Swapping side chains on a minibinder against UDP-N-acetylglucosamine kinase

The target was a bacterial UDP-N-acetylglucosamine kinase, and the site lay across several of its helices and an adjoining loop. All structures and effects on binding here are a model's predictions, and none was measured.

Target sequence: METEKKILIIAGPNGAGKTLFATQFLPNEANCATFINADLIAAGLSPFQPELAAVGAGRLMLGMMRDYVKRGESFAFETTLSGRGYVRSIPYWQEQGYRVELFFLRLRTPEMAIQRVKQRVLEGGHDVPEPVIRRRFEAGWRNFQTVYRDLVDDWRIYDNSTEAPVLIWRGNIDE

Starting binder, 78 residues: MRFRFDFKGLSKEEFFEKLEEIIEEYDEIDYEDEWEILEEILEYLEQQPKEFFEEFMDFLEEHGGDFFDAFEFFEELF

Predicted complex (target, then binder):
Amino acid sequence: METEKKILIIAGPNGAGKTLFATQFLPNEANCATFINADLIAAGLSPFQPELAAVGAGRLMLGMMRDYVKRGESFAFETTLSGRGYVRSIPYWQEQGYRVELFFLRLRTPEMAIQRVKQRVLEGGHDVPEPVIRRRFEAGWRNFQTVYRDLVDDWRIYDNSTEAPVLIWRGNIDE
Amino acid sequence: MRFRFDFKGLSKEEFFEKLEEIIEEYDEIDYEDEWEILEEILEYLEQQPKEFFEEFMDFLEEHGGDFFDAFEFFEELF
Repeated sequence: METEKKILIIAGPNGAGKTLFATQFLPNEANCATFINADLIAAGLSPFQPELAAVGAGRLMLGMMRDYVKRGESFAFETTLSGRGYVRSIPYWQEQGYRVELFFLRLRTPEMAIQRVKQRVLEGGHDVPEPVIRRRFEAGWRNFQTVYRDLVDDWRIYDNSTEAPVLIWRGNIDE
Repeated sequence: MRFRFDFKGLSKEEFFEKLEEIIEEYDEIDYEDEWEILEEILEYLEQQPKEFFEEFMDFLEEHGGDFFDAFEFFEELF
């Protein structure tokens, strides 16, 4: 069986559970062991004050992504999709032979996202200001619906408001 | 269009002037150059005092969503 090289985008608002989804889901379903996450890198570089390493972690993540694409290796990363930064990257990756798959994790309300981030901070996780969470919650979903869904090869929407993700909807560029 | 991708030694004013040039020409920047520009911006920011990050984020908000949208990576760092 020939292995198709893939780039997996784990998307959704802050607090949606993107990292847990990636670590629990990807080994079992996507057959992709490599997950690139700037927050995890920052925590590794500065465990007590990861915000001090955020820019450095971002630079390492960017370099790792470039290296994987150069070598034609599969990888996954997470994003809120609140900007349009990947609009040019996705067609480029497809030209390099990648199948690009997007997993969008939804929460029912931005209040749920805020509560989950607060809980994550109490447990030692990364903090995000409440207004930023609200903006990214709305912008990420809008950008997914209006732009990214039509660019990627395959997309899936999961409701991650409860204990386990529930697949709501799936589509692909061929249909 | 090609830009000089080395931000080392630039003053604050020179850095932001260069960013304005990048914003104005973003659609003309090749994908490979975009990755290099992003890496060089991150390298420059890494060497700045913490207060500079706030000035950078203010700059992004002031100069519009297109640059901010195109450099989603920066927004997610903060």

The binder's second helix lay along target residues V55 to R66 and reached R88, Y92 and W93. Its fourth helix met the target's T79 to Y86 stretch, along with R135 and R136.

The first trial combined F71->A and F73->M in the binder's fourth helix. F71 had no steady target contact, while F73 rested against target G58, M61 and L62. Predicted binding rose, and both swaps were kept. A71 stayed clear of the target, and M73 lay against target L62 and G85. A flexible methionine may fit between helix and loop more easily than a rigid ring, though neither swap was tested alone.

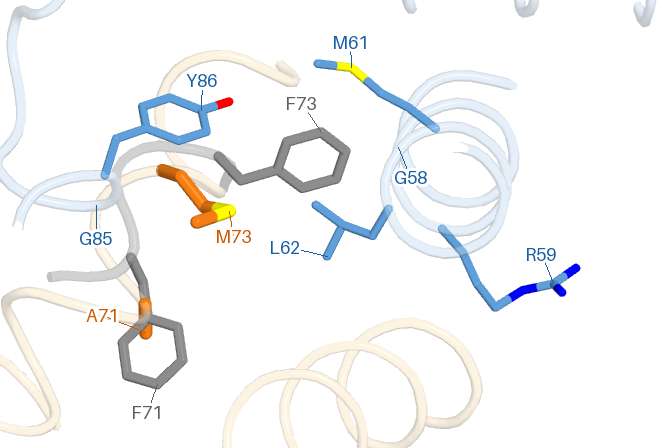
F73->M and F71->A with target G58, M61, L62 and G85, showing old side chains in gray, new ones in orange and target residues in blue. Each close-up shows one of several predicted models, with close polar atoms joined by dashes; the description keeps to bonds found in a majority of the models.

Next came E32->D and E76->D. Binder E32 had hydrogen-bonded to and leaned on target Y92, and binder E76 had gripped target T79 and T80. Binding worsened in the prediction. D76 still hydrogen-bonded to both threonines, but D32 hardly reached Y92, so lost reach at position 32 is a plausible cause.

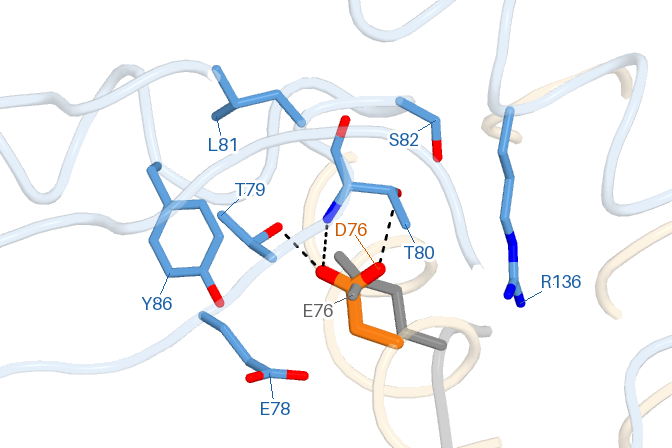
E76->D with target T79, T80 and neighbors.

The third trial made Y26->F and I29->S. Both binder residues had hydrogen-bonded to target R88, I29 through its backbone. The change was predicted to hurt binding. F26, lacking the hydroxyl, had no lasting contact, and S29 only grazed R88. The pair probably loosened the binder's hold on that arginine.

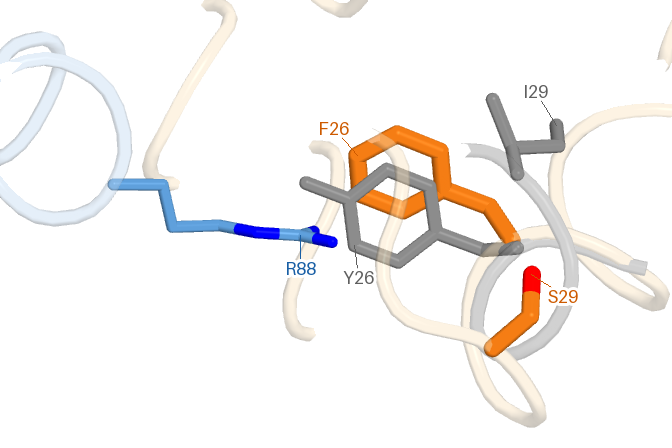
Y26->F and I29->S beside target R88.

The fourth trial paired D30->E with F68->Y. Binder D30, in a loop, had just brushed target R88, and F68 had no steady partner on the target. The computed effect on binding was positive, and both swaps were carried forward. The contacts were essentially unchanged and do not explain the gain.

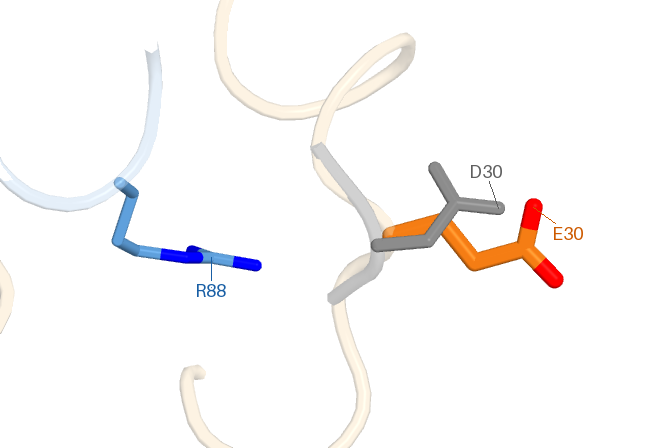
D30->E near target R88.

In the fifth trial, A70->R replaced a small binder residue that scarcely touched target G85. The modeled association was far weaker than in the best design so far. R70 did make hydrogen bonds, to target S89 and the backbone of G85. Presumably these could not pay for fitting a long polar side chain so close to the target's backbone.

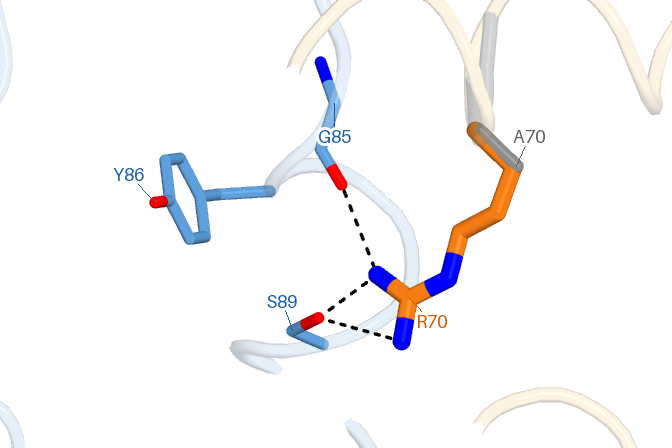
A70->R with target G85, Y86 and S89.

The sixth trial combined E34->D and A70->Q. Binder E34 had lain against target R88 and formed a salt bridge with it, while A70 sat at the edge of target G85. In the model, the pair greatly impaired binding. D34 kept the salt bridge but lost the packing, and Q70 hydrogen-bonded to the G85 backbone. The echo of the arginine result suggests that position 70 has little room, although D34 may share the blame.

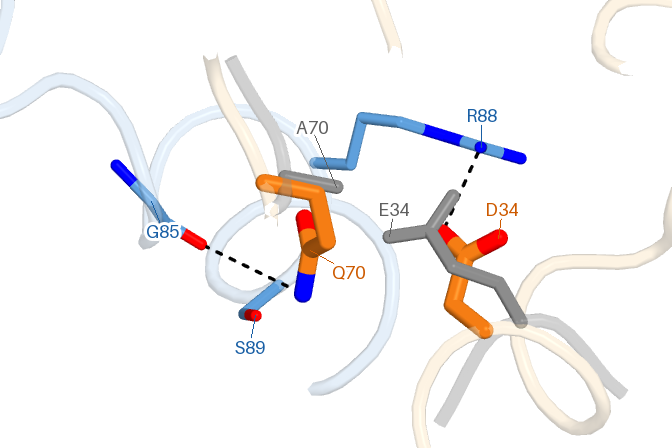
E34->D and A70->Q with target G85, R88 and S89.

The seventh trial was E39->I, in the binder's second helix. The glutamate had touched target L62 and formed a salt bridge with target R66. Predicted binding rose sharply, and the swap was kept. I39 packed against both residues, and binder E36 took over the salt bridge to R66. Binder F78 also gained a backbone hydrogen bond to target R136. Isoleucine likely makes a better neighbor for a leucine and the nonpolar stem of an arginine, particularly with another acid available to pair with the charged tip.

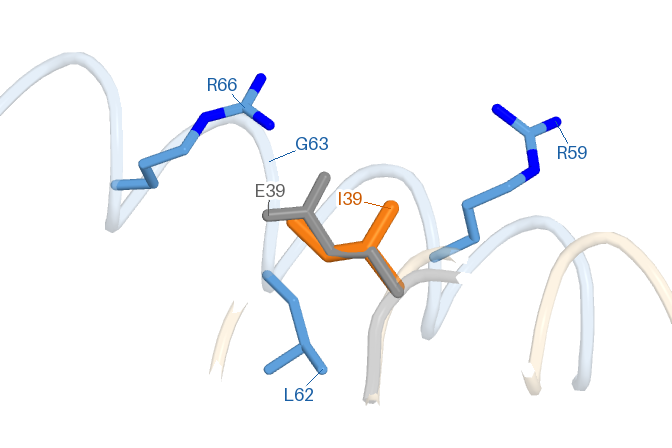
E39->I with target R59, L62, G63 and R66.

The eighth trial made E72->Y and E75->Y. Binder E72 had rested on target G83 and hydrogen-bonded to the R84 backbone, and E75 had formed salt bridges with target R135 and R136. Computed binding became much worse. The model could not place the binder reliably, leaving no new contacts to read. Trading two acids for bulky rings probably both crowded the loop and left the arginines without a countercharge.

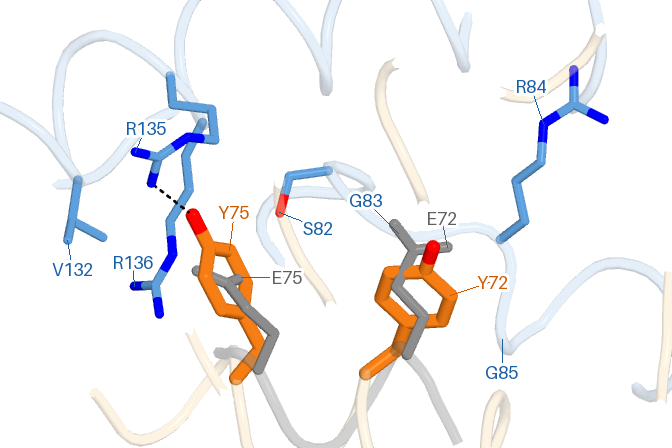
E72->Y and E75->Y with target G83, R84, R135 and R136.

The ninth trial joined G64->D to E76->D. G64, in the binder's third helix, made no steady target contact, whereas E76 hydrogen-bonded to target T79 and T80. The change was predicted to hurt binding badly, and no dependable pose emerged. D76 had kept its hydrogen bonds in the second trial, so I would suspect that replacing the glycine disturbed the binder's own fold, but that is unproven.

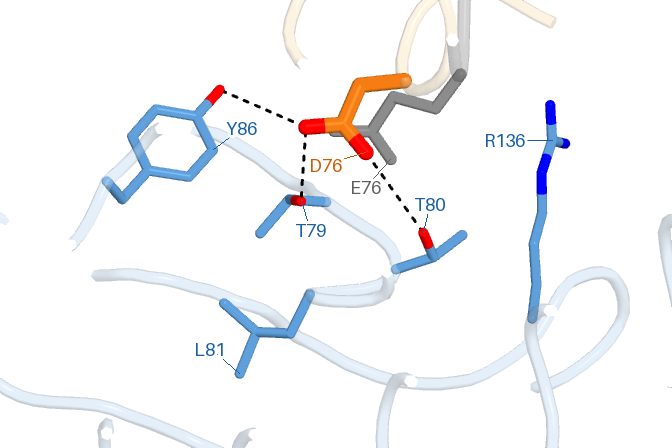
E76->D with target T79, T80, L81, Y86 and R136.

The tenth trial was L77->I, at a binder residue lying on target G58. The expected effect on binding was negative. I77 touched more of the target, meeting A54, V55 and G58, but neighboring binder F78 lost its packing on A54 and its backbone hydrogen bond to R136. Isoleucine branches close to the backbone and may have nudged the end of the chain out of place.

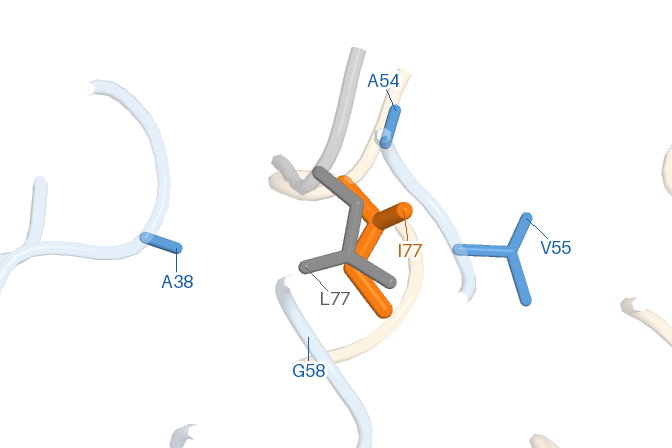
L77->I with target A38, A54, V55 and G58.

The eleventh trial combined E34->Q, at the salt bridge to target R88, with E76->D, at the contact with target T79 and T80. The modeled interaction was weaker than in the best design so far. Q34 made only a hydrogen bond to R88, and binder Y26 and I29 lost theirs. D76 kept hydrogen bonds to both threonines but no longer packed against T79. Either site could have contributed.

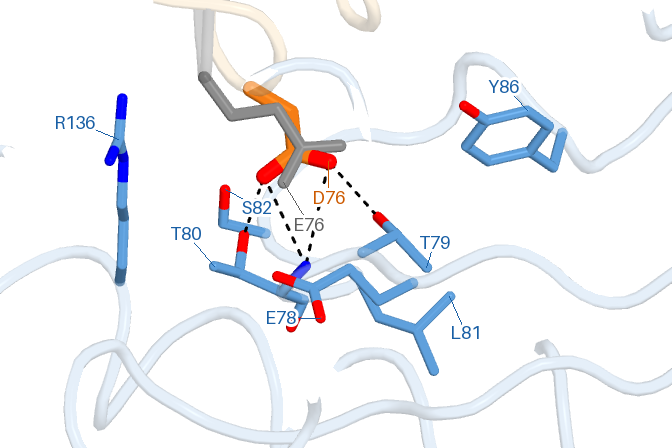
E76->D with target T79, T80 and the surrounding residues.

The twelfth trial made E34->A and E43->Q. Binder E34 had paired with target R88, and E43 had lain along target R59. In the model, binding appeared about unchanged, and the swaps were not kept. Q43 preserved the packing on R59, while A34 had almost no contact with R88. The salt bridge at position 34 was evidently dispensable, at least alongside Q43.

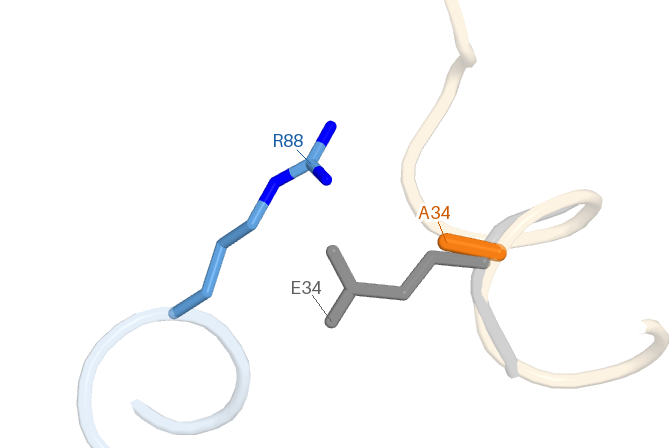
E34->A beside target R88.

The thirteenth trial tested E34->Q alone, again replacing the binder glutamate paired with target R88. Predicted binding dropped. Q34 hydrogen-bonded to R88, binder Y26 and I29 again lost their bonds to it, and binder F78 lost its bond to target R136. Since alanine had been tolerated, lost charge is an incomplete explanation. Glutamine may instead hold R88 in a way that spoils its other contacts. This swap could also account for the eleventh trial's decline.

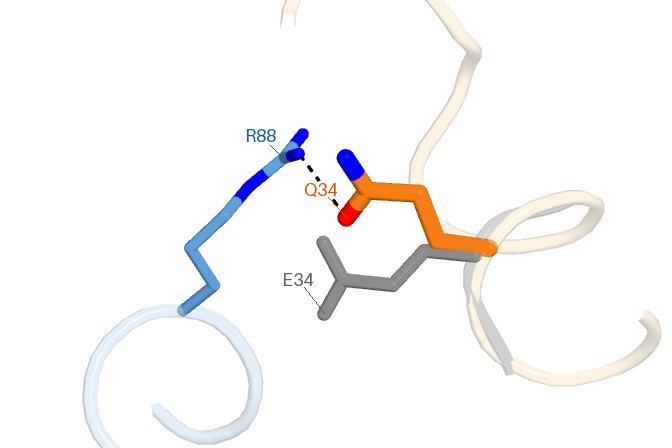
E34->Q beside target R88.

The fourteenth trial paired K50->Q with D69->S. Binder K50 had no regular target contact, but D69 had packed against target R84, formed a salt bridge with it and made a backbone-to-backbone hydrogen bond with target G85. Binding worsened greatly in the prediction, and the binder's placement became uncertain. Serine cannot make that salt bridge, so position 69 is the likelier cause.

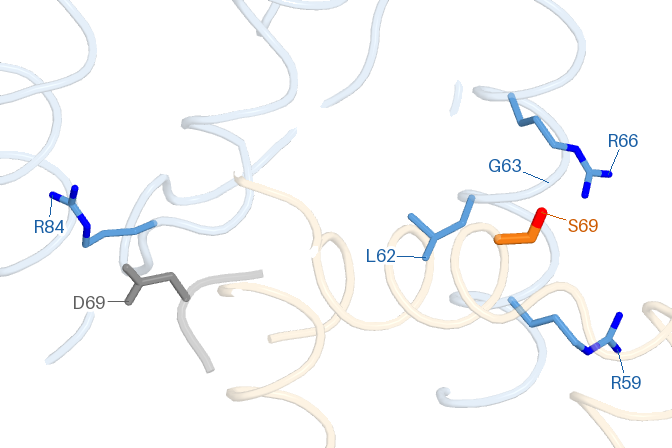
D69->S laid onto the earlier design's pose, with target R84 and nearby residues.

The fifteenth trial made L38->N and E46->R. Binder L38 had lightly touched target L62, while E46 sat on target G56 and formed a salt bridge with target R59. The change was predicted to hurt binding severely, with no trustworthy pose. R46 would set a positive charge against R59, and a polar N38 could weaken the binder's own packing, so both are suspects.

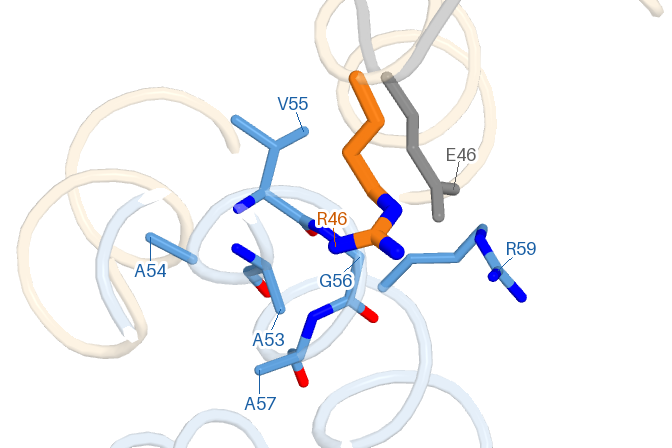
E46->R laid onto the earlier design's pose, with target V55, G56 and R59.

The best design overall came from the seventh trial and carried D30->E, E39->I, F68->Y, F71->A and F73->M. It had a confidently modeled interface and was predicted to bind far better than the start.

Final binder: MRFRFDFKGLSKEEFFEKLEEIIEEYDEIEYEDEWEILIEILEYLEQQPKEFFEEFMDFLEEHGGDFYDAAEMFEELF

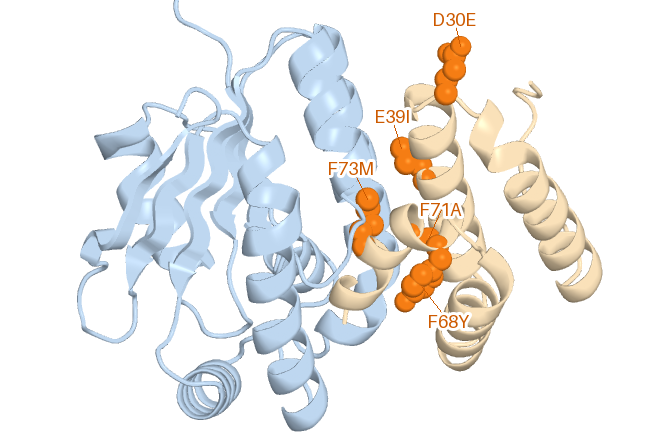
The final complex, with the target in pale blue, the binder in pale orange and side chains that differ from the start as orange spheres.

For this target, the predictions favored a nonpolar center with acids around it. Binder W35, I39, L42 and M73 covered target L62, with isoleucine at 39 the clearest single gain, and leucine was preferred to isoleucine at 77. Around them, binder E36 paired with target R66, E46 with R59, D69 with R84, and E75 with R135 and R136. Target R88 was held by binder Y26, the backbone of I29, and E34, while binder E32 reached target Y92 and E76 reached T79 and T80.

The predictions argued against long polar side chains at binder position 70, where alanine served better, and against glutamine at 34. On the weaker evidence of paired swaps, they also disfavored removing the acids at 46, 69, 72 and 75, shortening E32, replacing G64, or giving up Y26 and I29. New contacts alone were a poor guide, since a swap could gain some while costing its neighbors theirs.